The target is the alpha-ketoglutarate-dependent dioxygenase AlkB from Gilvimarinus.

Target sequence: MIDRDGRAVHFGQWLPDHEASNYFDVLRDTLRWEQNLISMYGKTVPIPRLNAWYGDAGSRYQYSGASFTPFPWTPELFALKQQLERFSHCRFNSVLANLYRDGNDSVAWHSDDEPELGPEPAIASVSLGQTRRFTLKHKRDKQQVALDLAHGDLLLMTGALQKNWVHQLAKTRSAHRPRINLTFRWVYPKS

Starting minibinder sequence: QMSLSELLMKSLAKQHVGSDNFKVEEVEVDGEKKFFAISADATPEQVEEAKKAAKELYKELNQ

Predicted starting complex, target first:
Amino acid sequence: MIDRDGRAVHFGQWLPDHEASNYFDVLRDTLRWEQNLISMYGKTVPIPRLNAWYGDAGSRYQYSGASFTPFPWTPELFALKQQLERFSHCRFNSVLANLYRDGNDSVAWHSDDEPELGPEPAIASVSLGQTRRFTLKHKRDKQQVALDLAHGDLLLMTGALQKNWVHQLAKTRSAHRPRINLTFRWVYPKS
Amino acid sequence: QMSLSELLMKSLAKQHVGSDNFKVEEVEVDGEKKFFAISADATPEQVEEAKKAAKELYKELNQ
């Protein structure tokens, strides 16, 4: 799929449709969804999507504080983590769940390049529900690659991808159903 | 005590505006601690105004 200045591989129907639908229903109804806020220039606005953060609490590898963010793995998220680790041969200690309620919810151009993710993070992105167009753009020559991430799809991002590419999920009038994205990552302890 | 919460909030701010020049602030809403991202250059007055707005918004979102 992408094998230039990083690697991105799209696996269609990585979860069979029935299994993906079961995960969607359970996660939609059980995760602790919140809408986070950002303040700029005296204006405070909600970020246009809901989030829930799960993972290893007090993990020996990350030594994260006793904060209840992230929440401990649910059985469903832990099962997916294990499937992903077996499939990808990568390890994950956290998952950020994003709920895009409809096409008015989005995420702007960015990279997952925080220092706490390491220099070449392996990121597994599982999509459930509404198909949404996901676009990657090369930071220097602006080449774009568009992927339709459908129900049960896996996107595995590795190598220098976060260093050299940005990605987004644009608003669209054609998306009317919710989409859940599960982004599995390894978070190293801060400093 | 907010190292992972700070990471999440800074990541969400970067994803929203394309910059991570933000800091994390805390408010209490109905006995629960909530966090939000604010421009790192915000003055103490701007922080206090943002906290007031954040408390009201969190109440609306929790309806």
């Amino acid at each position: 799929m992408i094998d230039r200045d990083g690697r991105a591989v799209h696996f269609g129907q990585w979860l069979p449709d029935h299994e993906a639908s079961n995960y969607f229903d359970v996660l939609r109804d059980t995760l602790r969804w919140e809408q986070n806020l950002i303040s700029m220039y005296g204006k405070t606005v909600p970020i246009p999507r809901l989030n829930a953060w799960y993972g290893d609490a007090g993990s020996r590898y990350q030594y994260s504080g006793a904060s209840f963010t992230p929440f401990p793995w649910t059985p469903e998220l832990f099962a997916l983590k294990q499937q992903l680790e077996r499939f990808s041969h990568c390890r994950f200690n956290s998952v950020l769940a994003n709920l895009y309620r409809d096409g008015n919810d989005s995420v702007a151009w960015h990279s997952d390049d925080e220092p706490e993710l390491g220099p070449e993070p392996a990121i597994a992105s599982v999509s459930l529900g509404q198909t949404r167009r996901f676009t990657l753009k090369h930071k220097r020559d602006k080449q774009q690659v568009a992927l339709d991430l459908a129900h049960g799809d896996l996107l595995l991002m590795t190598g220098a991808l976060q260093k050299n590419w940005v990605h987004q999920l644009a608003k669209t009038r054609s998306a009317h159903r919710p989409r859940i994205n599960l982004t599995f990552r390894w978070v190293y302890p801060k400093s | 005590q907010m190292s992972l919460s700070e990471l999440l909030m800074k990541s969400l701010a970067k994803q929203h505006v394309g910059s991570d020049n933000f800091k994390v602030e805390e408010v209490e809403v109905d006995g629960e601690k909530k966090f939000f991202a604010i421009s790192a250059d915000a003055t103490p007055e701007q922080v206090e105004e943002a906290k007031k707005a954040a408390k009201e918004l969190y109440k609306e979102l929790n309806q």

All structures and binding effects described here are computed, not measured.

## Trial 1: H16L+S39A

The starting design is the first reference. Its His16, in helix 1, packs against target Ile38 and Pro48, while its Ser39, in strand 2, makes a backbone hydrogen bond with target Ser39. If H16L+S39A is made, binding is likely to be poorer. Leu16 keeps only the Ile38 contact, and Ala39 loses the hydrogen bond. Either loss could be responsible.

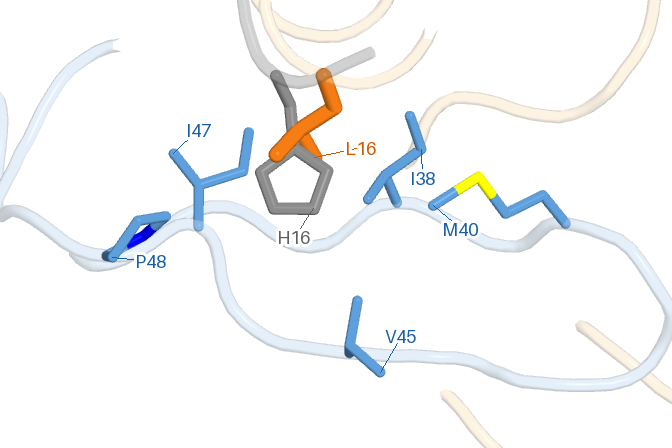
H16L near target Ile38 and Pro48, with the old side chain gray, the new one orange and target residues blue. The close-ups each come from a single predicted structure, whose polar contacts are dashed; the text counts only contacts that most of the models share.

## Trial 2: E6R+L8F

In helix 1, binder Glu6 has no steady contact, and Leu8 rests on target Trp53 and Leu96. E6R+L8F yields a binder predicted to grip about as firmly as the reference, which stays. Arg6 also finds no partner. Phe8 adds target Asn51 to leucine's contacts, suggesting room for a larger hydrophobe, but binder Lys14 loses its salt bridge to target Glu114.

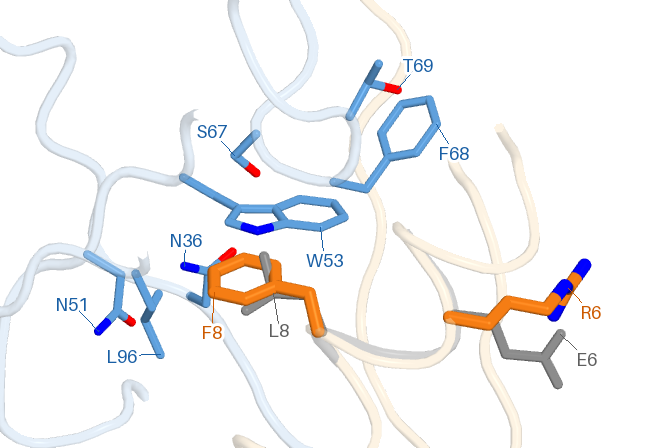
L8F and E6R, with target Asn51, Trp53 and Leu96.

## Trial 3: L7I

Binder Leu7, in helix 1, lies against target Glu114 and Glu116. For the L7I variant, we'd expect binding on par with the reference's, and the mutation is not kept. Ile7 retains Glu116 but leaves Glu114, and the binder's Lys14 salt bridge to Glu114 lapses. These contacts seem to tolerate some rearrangement.

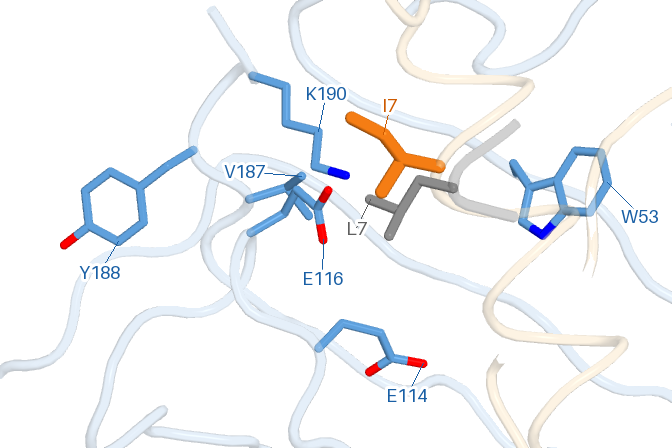
L7I, with target Trp53, Glu114 and Glu116.

## Trial 4: A37N+Y58S

Binder Ala37, in strand 2, forms backbone hydrogen bonds with target Leu37 and Ser39. Binder Tyr58, in helix 2, packs on the same leucine. In this model, A37N+Y58S appears to leave the binder no better or worse at binding, so the reference stands. Asn37 preserves the strand pairing, which uses main-chain atoms, and reaches target Ile38. That may offset Ser58 slipping almost clear of Leu37.

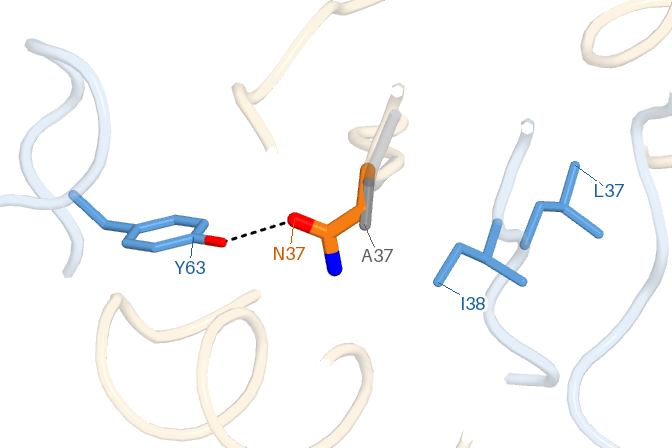
A37N, with target Leu37 and Ile38.

## Trial 5: A50H

Binder Ala50, in helix 2, only grazes target Ser39 and Thr44. Predicted binding after A50H is weaker. His50 packs against target Ser39 and Gly42, so extra contact alone is no benefit. The bulky, polar ring may fit poorly in this space.

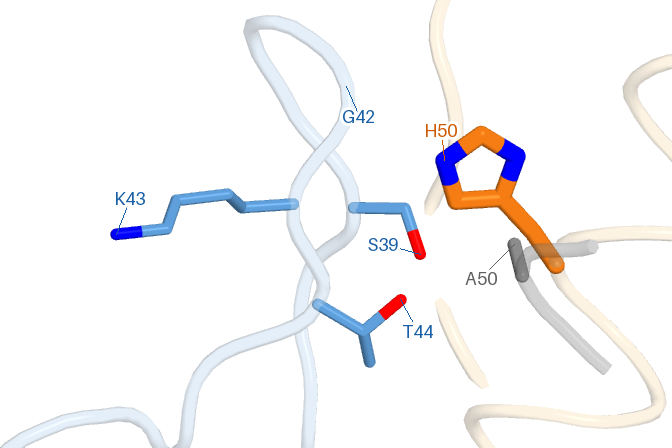
A50H, with target Ser39, Gly42 and Thr44.

## Trial 6: F22E+L61F

Binder Phe22, in strand 1, covers target Ile38 and Met40, and binder Leu61, in helix 2, touches target Gln35. If F22E+L61F is made, binding is likely to be far poorer. The variant cannot be placed on the target with confidence, so its contacts are unknown. A carboxylate against hydrophobic side chains is a plausible cause, although Phe61 may contribute.

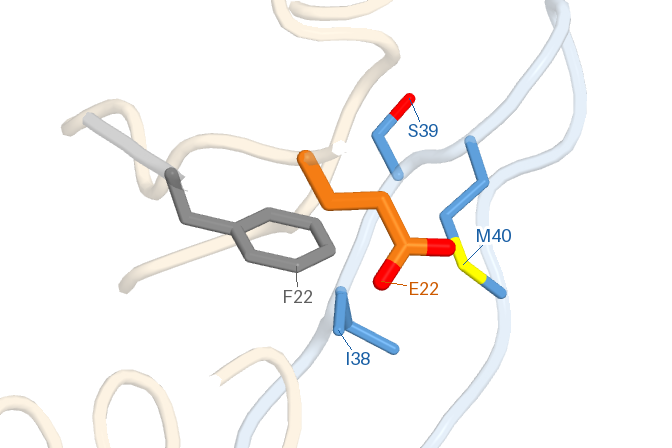
F22E laid onto the earlier design's pose, with target Ile38, Ser39 and Met40.

## Trial 7: A37I+I38M

In strand 2, binder Ala37 pairs with the backbone of target Leu37 and Ser39, and binder Ile38 packs on that serine. A37I+I38M yields a binder expected to grip about as firmly as the reference, which is retained. Both sets of contacts survive, and Ile37 adds target Ile38. The pose shifts, with binder Lys10 gaining a salt bridge to target Glu116 and binder Ser11 losing its hydrogen bond to target Glu114. The changes may roughly cancel.

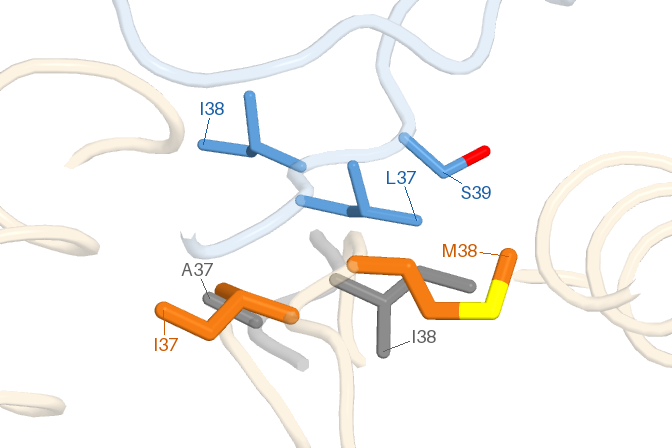
A37I and I38M, with target Leu37, Ile38 and Ser39.

## Trial 8: Q15Y+A54L

Binder Gln15, in helix 1, hydrogen-bonds to target Arg49 and the backbone of Ala108, and packs on Val107 and His110. Binder Ala54, in helix 2, skims target Leu37 and Thr44. For the Q15Y+A54L variant, we'd expect weaker binding than the reference's. Tyr15 trades glutamine's hydrogen bonds for others to target Glu114 and Arg185. Leu54 packs against Leu37 and Thr44, while binder Phe36 loses its packing and Ala37 part of its strand pairing. Either larger side chain could be prying the strands apart.

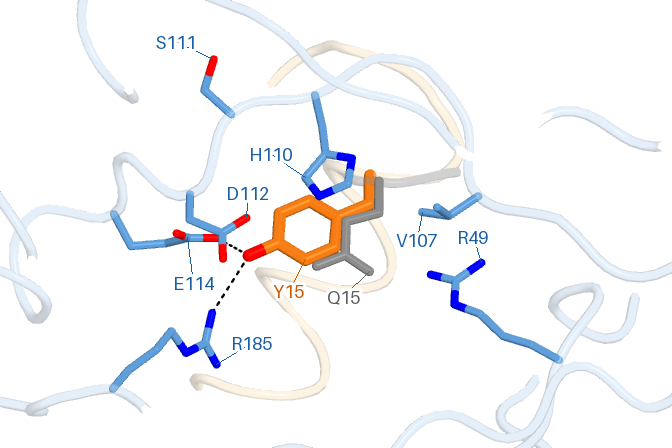
Q15Y, with target Arg49, His110, Glu114 and Arg185.

## Trial 9: H16G+K34Y

Binder His16 sits on target Ile38 and Pro48, and binder Lys34, in strand 2, forms a salt bridge with target Glu34. In this model, H16G+K34Y appears to leave the binder worse at binding. Gly16 merely brushes target Ala108, and Tyr34 has no lasting contact. Both replacements of His16 give up Pro48, which suggests the ring is useful, though neither comes alone.

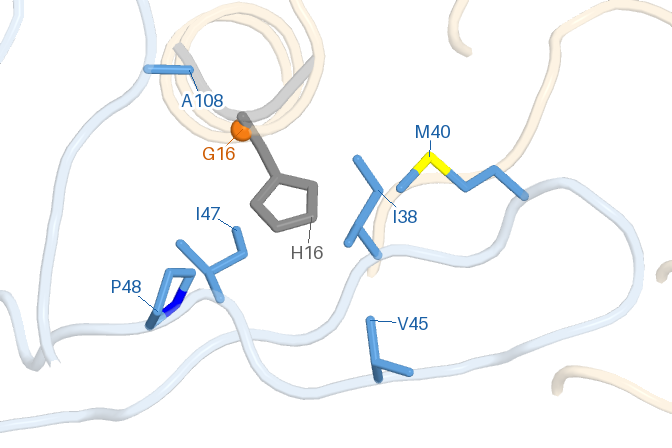
H16G, with target Ile38, Pro48 and Ala108.

## Trial 10: E32V+S39E

In strand 2, binder Glu32 lies near the like-charged target Glu34, and binder Ser39 has its backbone bond to target Ser39. Predicted binding after E32V+S39E is stronger, and this variant becomes the reference. Val32 makes no steady contact but removes a likely repulsion. Glu39 exchanges the old bond for packing on target Met40 and a hydrogen bond to the backbone of Tyr41. Either mutation, or both, may supply the gain.

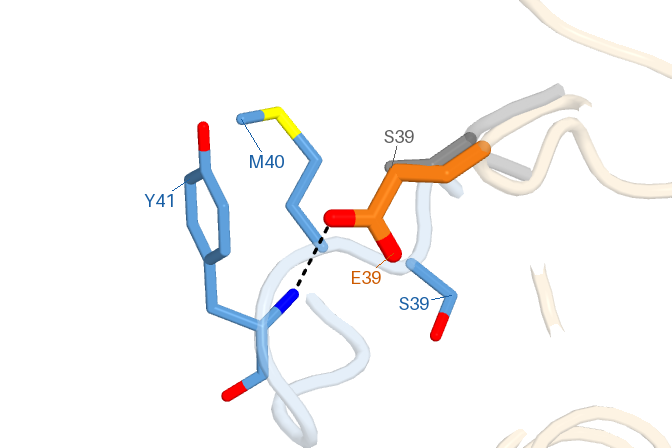
S39E, with target Ser39, Met40 and Tyr41.

## Trial 11: A13L+E39D

Binder Ala13, in helix 1, now scarcely meets target Ile38, while binder Glu39 engages target Met40 and Tyr41. If A13L+E39D is made, binding is likely to be poorer. Leu13 packs on Ile38, but binder Phe22 loses both Ile38 and Met40, perhaps crowded out. Asp39 keeps the charge yet seems too short to reach glutamate's partners.

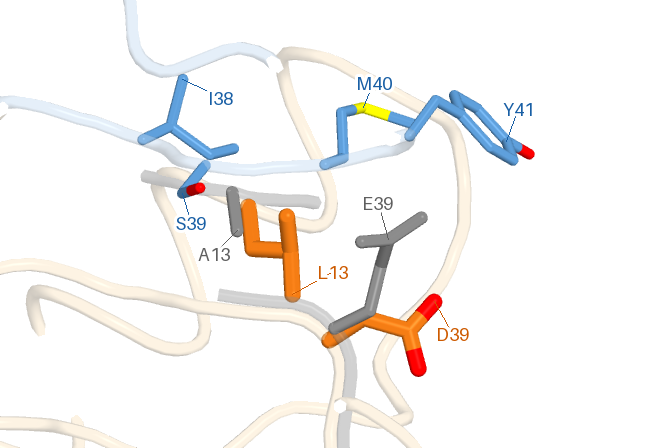
E39D and A13L, with target Ile38, Met40 and Tyr41.

## Trial 12: L4G+A53S

Binder Leu4, at the start of helix 1, packs on target Trp53 and Pro70. Binder Ala53, in helix 2, lightly touches target Thr44. L4G+A53S yields a binder predicted to grip more firmly, and it becomes the reference. Gly4 hardly reaches Trp53, Ser53 remains marginal, and the salt bridge from binder Lys14 to target Glu114 disappears. The contacts do not explain the improvement.

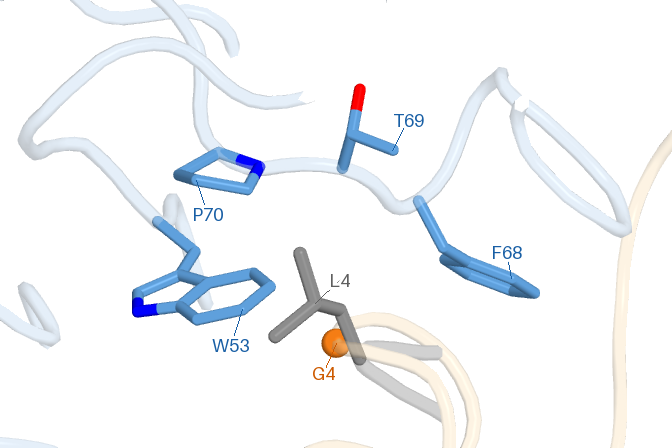
L4G, with target Trp53 and Pro70.

## Trial 13: K10L+S11L

In helix 1, binder Lys10 has no steady partner, and Ser11 hydrogen-bonds to target Glu114. For the K10L+S11L variant, we'd expect weaker binding than the reference's. Leu10 makes no stable contact, and Leu11 packs against Glu114. Binder Lys14 regains its salt bridge, but Leu7 leaves target Glu116. Losing a positive charge or a hydrogen bond near this acidic patch could be costly, and this trial cannot separate the two.

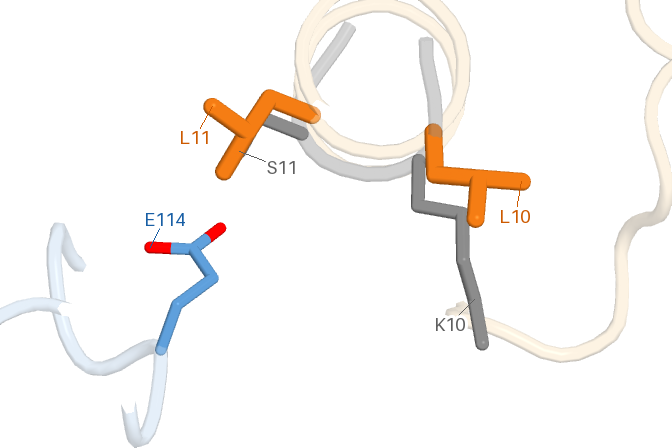
S11L and K10L, with target Glu114.

## Trial 14: A13S

Binder Ala13 sits within helix 1, just in reach of target Ile38. In this model, A13S appears to leave the binder worse at binding. Ser13 touches Ile38 just as lightly. Binder Lys34 loses its salt bridge to target Glu34, while Lys10 gains one to target Glu116. The contacts give no clear cause, though serine is less suited than alanine to both a helix and a hydrophobic neighbour.

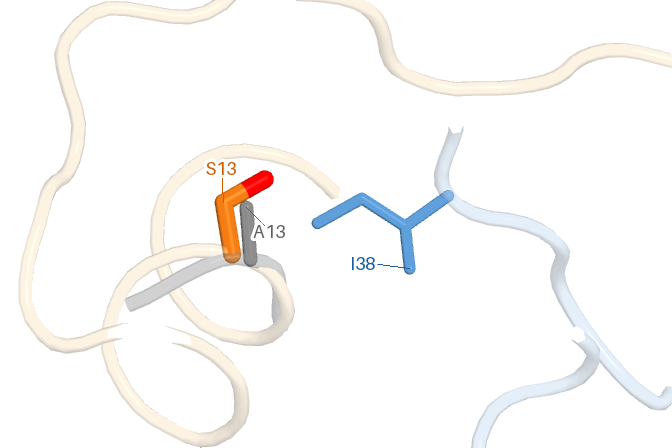
A13S, with target Ile38.

## Trial 15: S11L

Binder Ser11, hydrogen-bonded to target Glu114, is now replaced alone. Predicted binding after S11L is stronger, making this the new reference. Leu11 packs on Glu114, probably along its nonpolar stem, and leucine also favors helices. Binder Lys10 forms a salt bridge with target Glu116, and binder Tyr58 gains a hydrogen bond to the backbone of target Leu37. This variant differs from trial 13 only at position 10, so K10L accounts for that setback, plausibly because leucine cannot pair with Glu116.

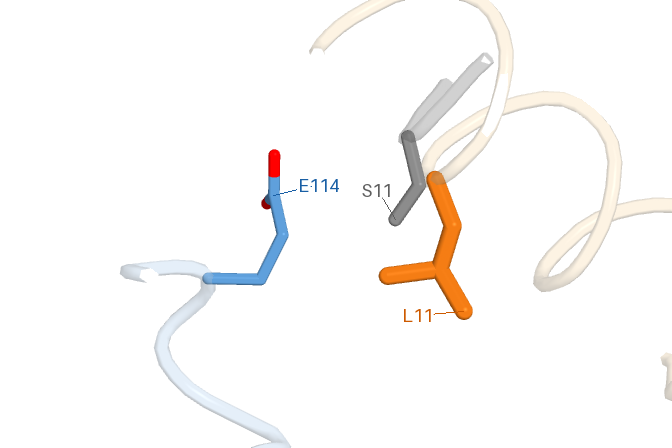
S11L, with target Glu114.

## Trial 16: G4A+E39K

Binder Gly4 skirts target Trp53, Thr69 and Pro70, and binder Glu39 contacts target Met40 and the Tyr41 backbone. If G4A+E39K is made, binding is likely to be far poorer. Ala4 packs on Thr69 and Pro70. Lys39 keeps Met40 and recovers the backbone bond to target Ser39, but loses Tyr41. A lysine side chain cannot accept a hydrogen bond as glutamate can, which may matter, though Ala4 could share the blame.

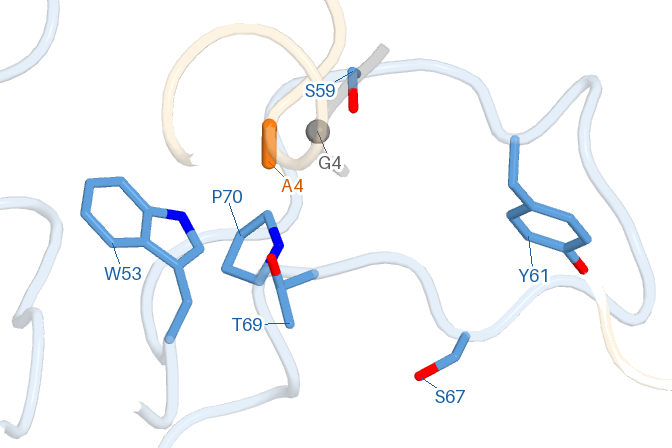
G4A, with target Trp53, Thr69 and Pro70.

## Trial 17: Q15L+A37L

Binder Gln15 hydrogen-bonds to target Arg49 and packs on His110. Binder Ala37 pairs with the target strand and touches target Ile38. Q15L+A37L yields a binder expected to grip much less firmly than the reference. Leu15 packs on Arg49, Val107 and His110 and bonds to the Ala108 backbone, but loses the Arg49 hydrogen bond, as Tyr15 did. Leu37 keeps alanine's contacts. Because larger residues at position 37 were tolerated earlier, Q15L is the likelier cause, though it is not isolated.

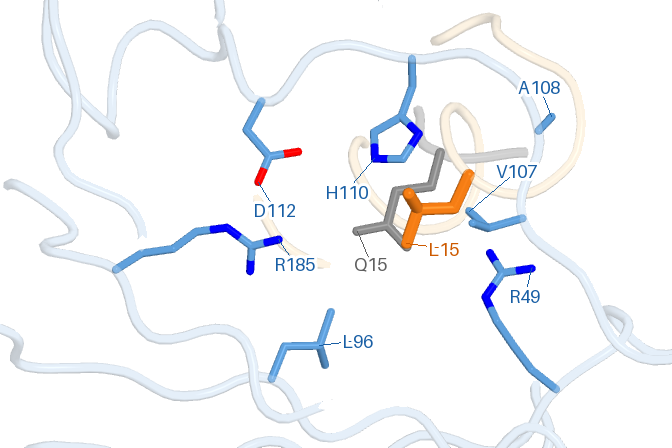
Q15L, with target Arg49, Val107, Ala108 and His110.

## Trial 18: S3T

Binder Ser3, in the loop before helix 1, has no steady target contact. For the S3T variant, we'd expect weaker binding than the reference's. Thr3 just brushes target Tyr61, and binder Tyr58 picks up target Asn36. These small changes do not account for the decline.

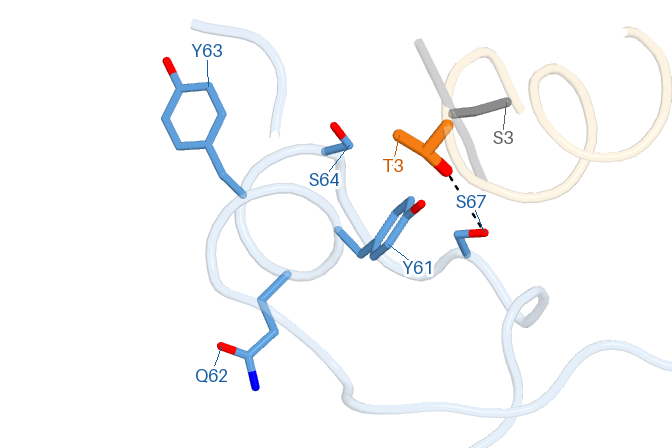
S3T, with target Tyr61 and its neighbours.

## The final design

The best design is the reference from trial 15, carrying L4G+S11L+E32V+S39E+A53S. It is predicted to bind far better than the starting design, with a confidently modelled interface.

Final sequence: QMSGSELLMKLLAKQHVGSDNFKVEEVEVDGVKKFFAIEADATPEQVEEAKKSAKELYKELNQ

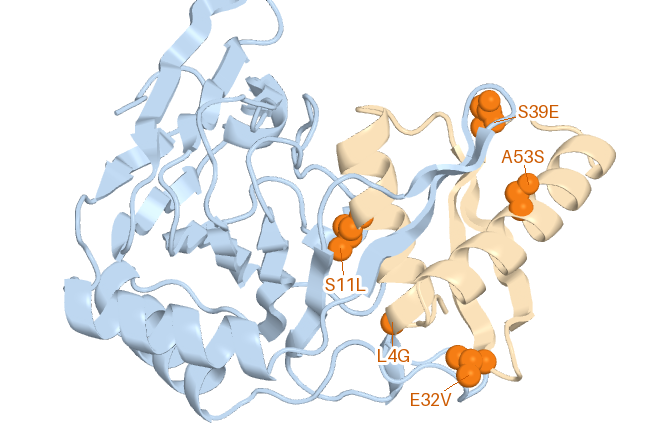
The final complex, with the target pale blue, the binder pale orange and side chains that differ from the start as orange spheres.

## What the target wants

Along helix 1, the predictions favor hydrophobic side chains at binder positions 7, 8 and 12, against target Trp53, Leu96, Asn36 and Asn51. The acidic patch of target Asp113, Glu114 and Glu116 suits lysines at binder positions 10 and 14, with leucine at 11. Binder Gln15, hydrogen-bonded to target Arg49, and His16, on target Ile38, appear worth keeping, as do small residues at positions 13 and 50 and glycine at 4.

Strand 2 pairs with target Leu37 and Ser39 through the backbone of binder position 37, where alanine, asparagine and isoleucine all seem acceptable. Binder Phe36, Leu57 and Tyr58 pack around target Leu37. At binder position 39, the favored residue is glutamate, which reaches the target's Tyr41 backbone.

The predictions argue against leucine at binder position 10, serine at 13, histidine at 50 and threonine at 3. Less certainly, since the evidence comes from paired mutations, they disfavor acids at positions 22 and 32, a shorter or positive side chain at 39, and replacements of Gln15 that lose its bond to target Arg49.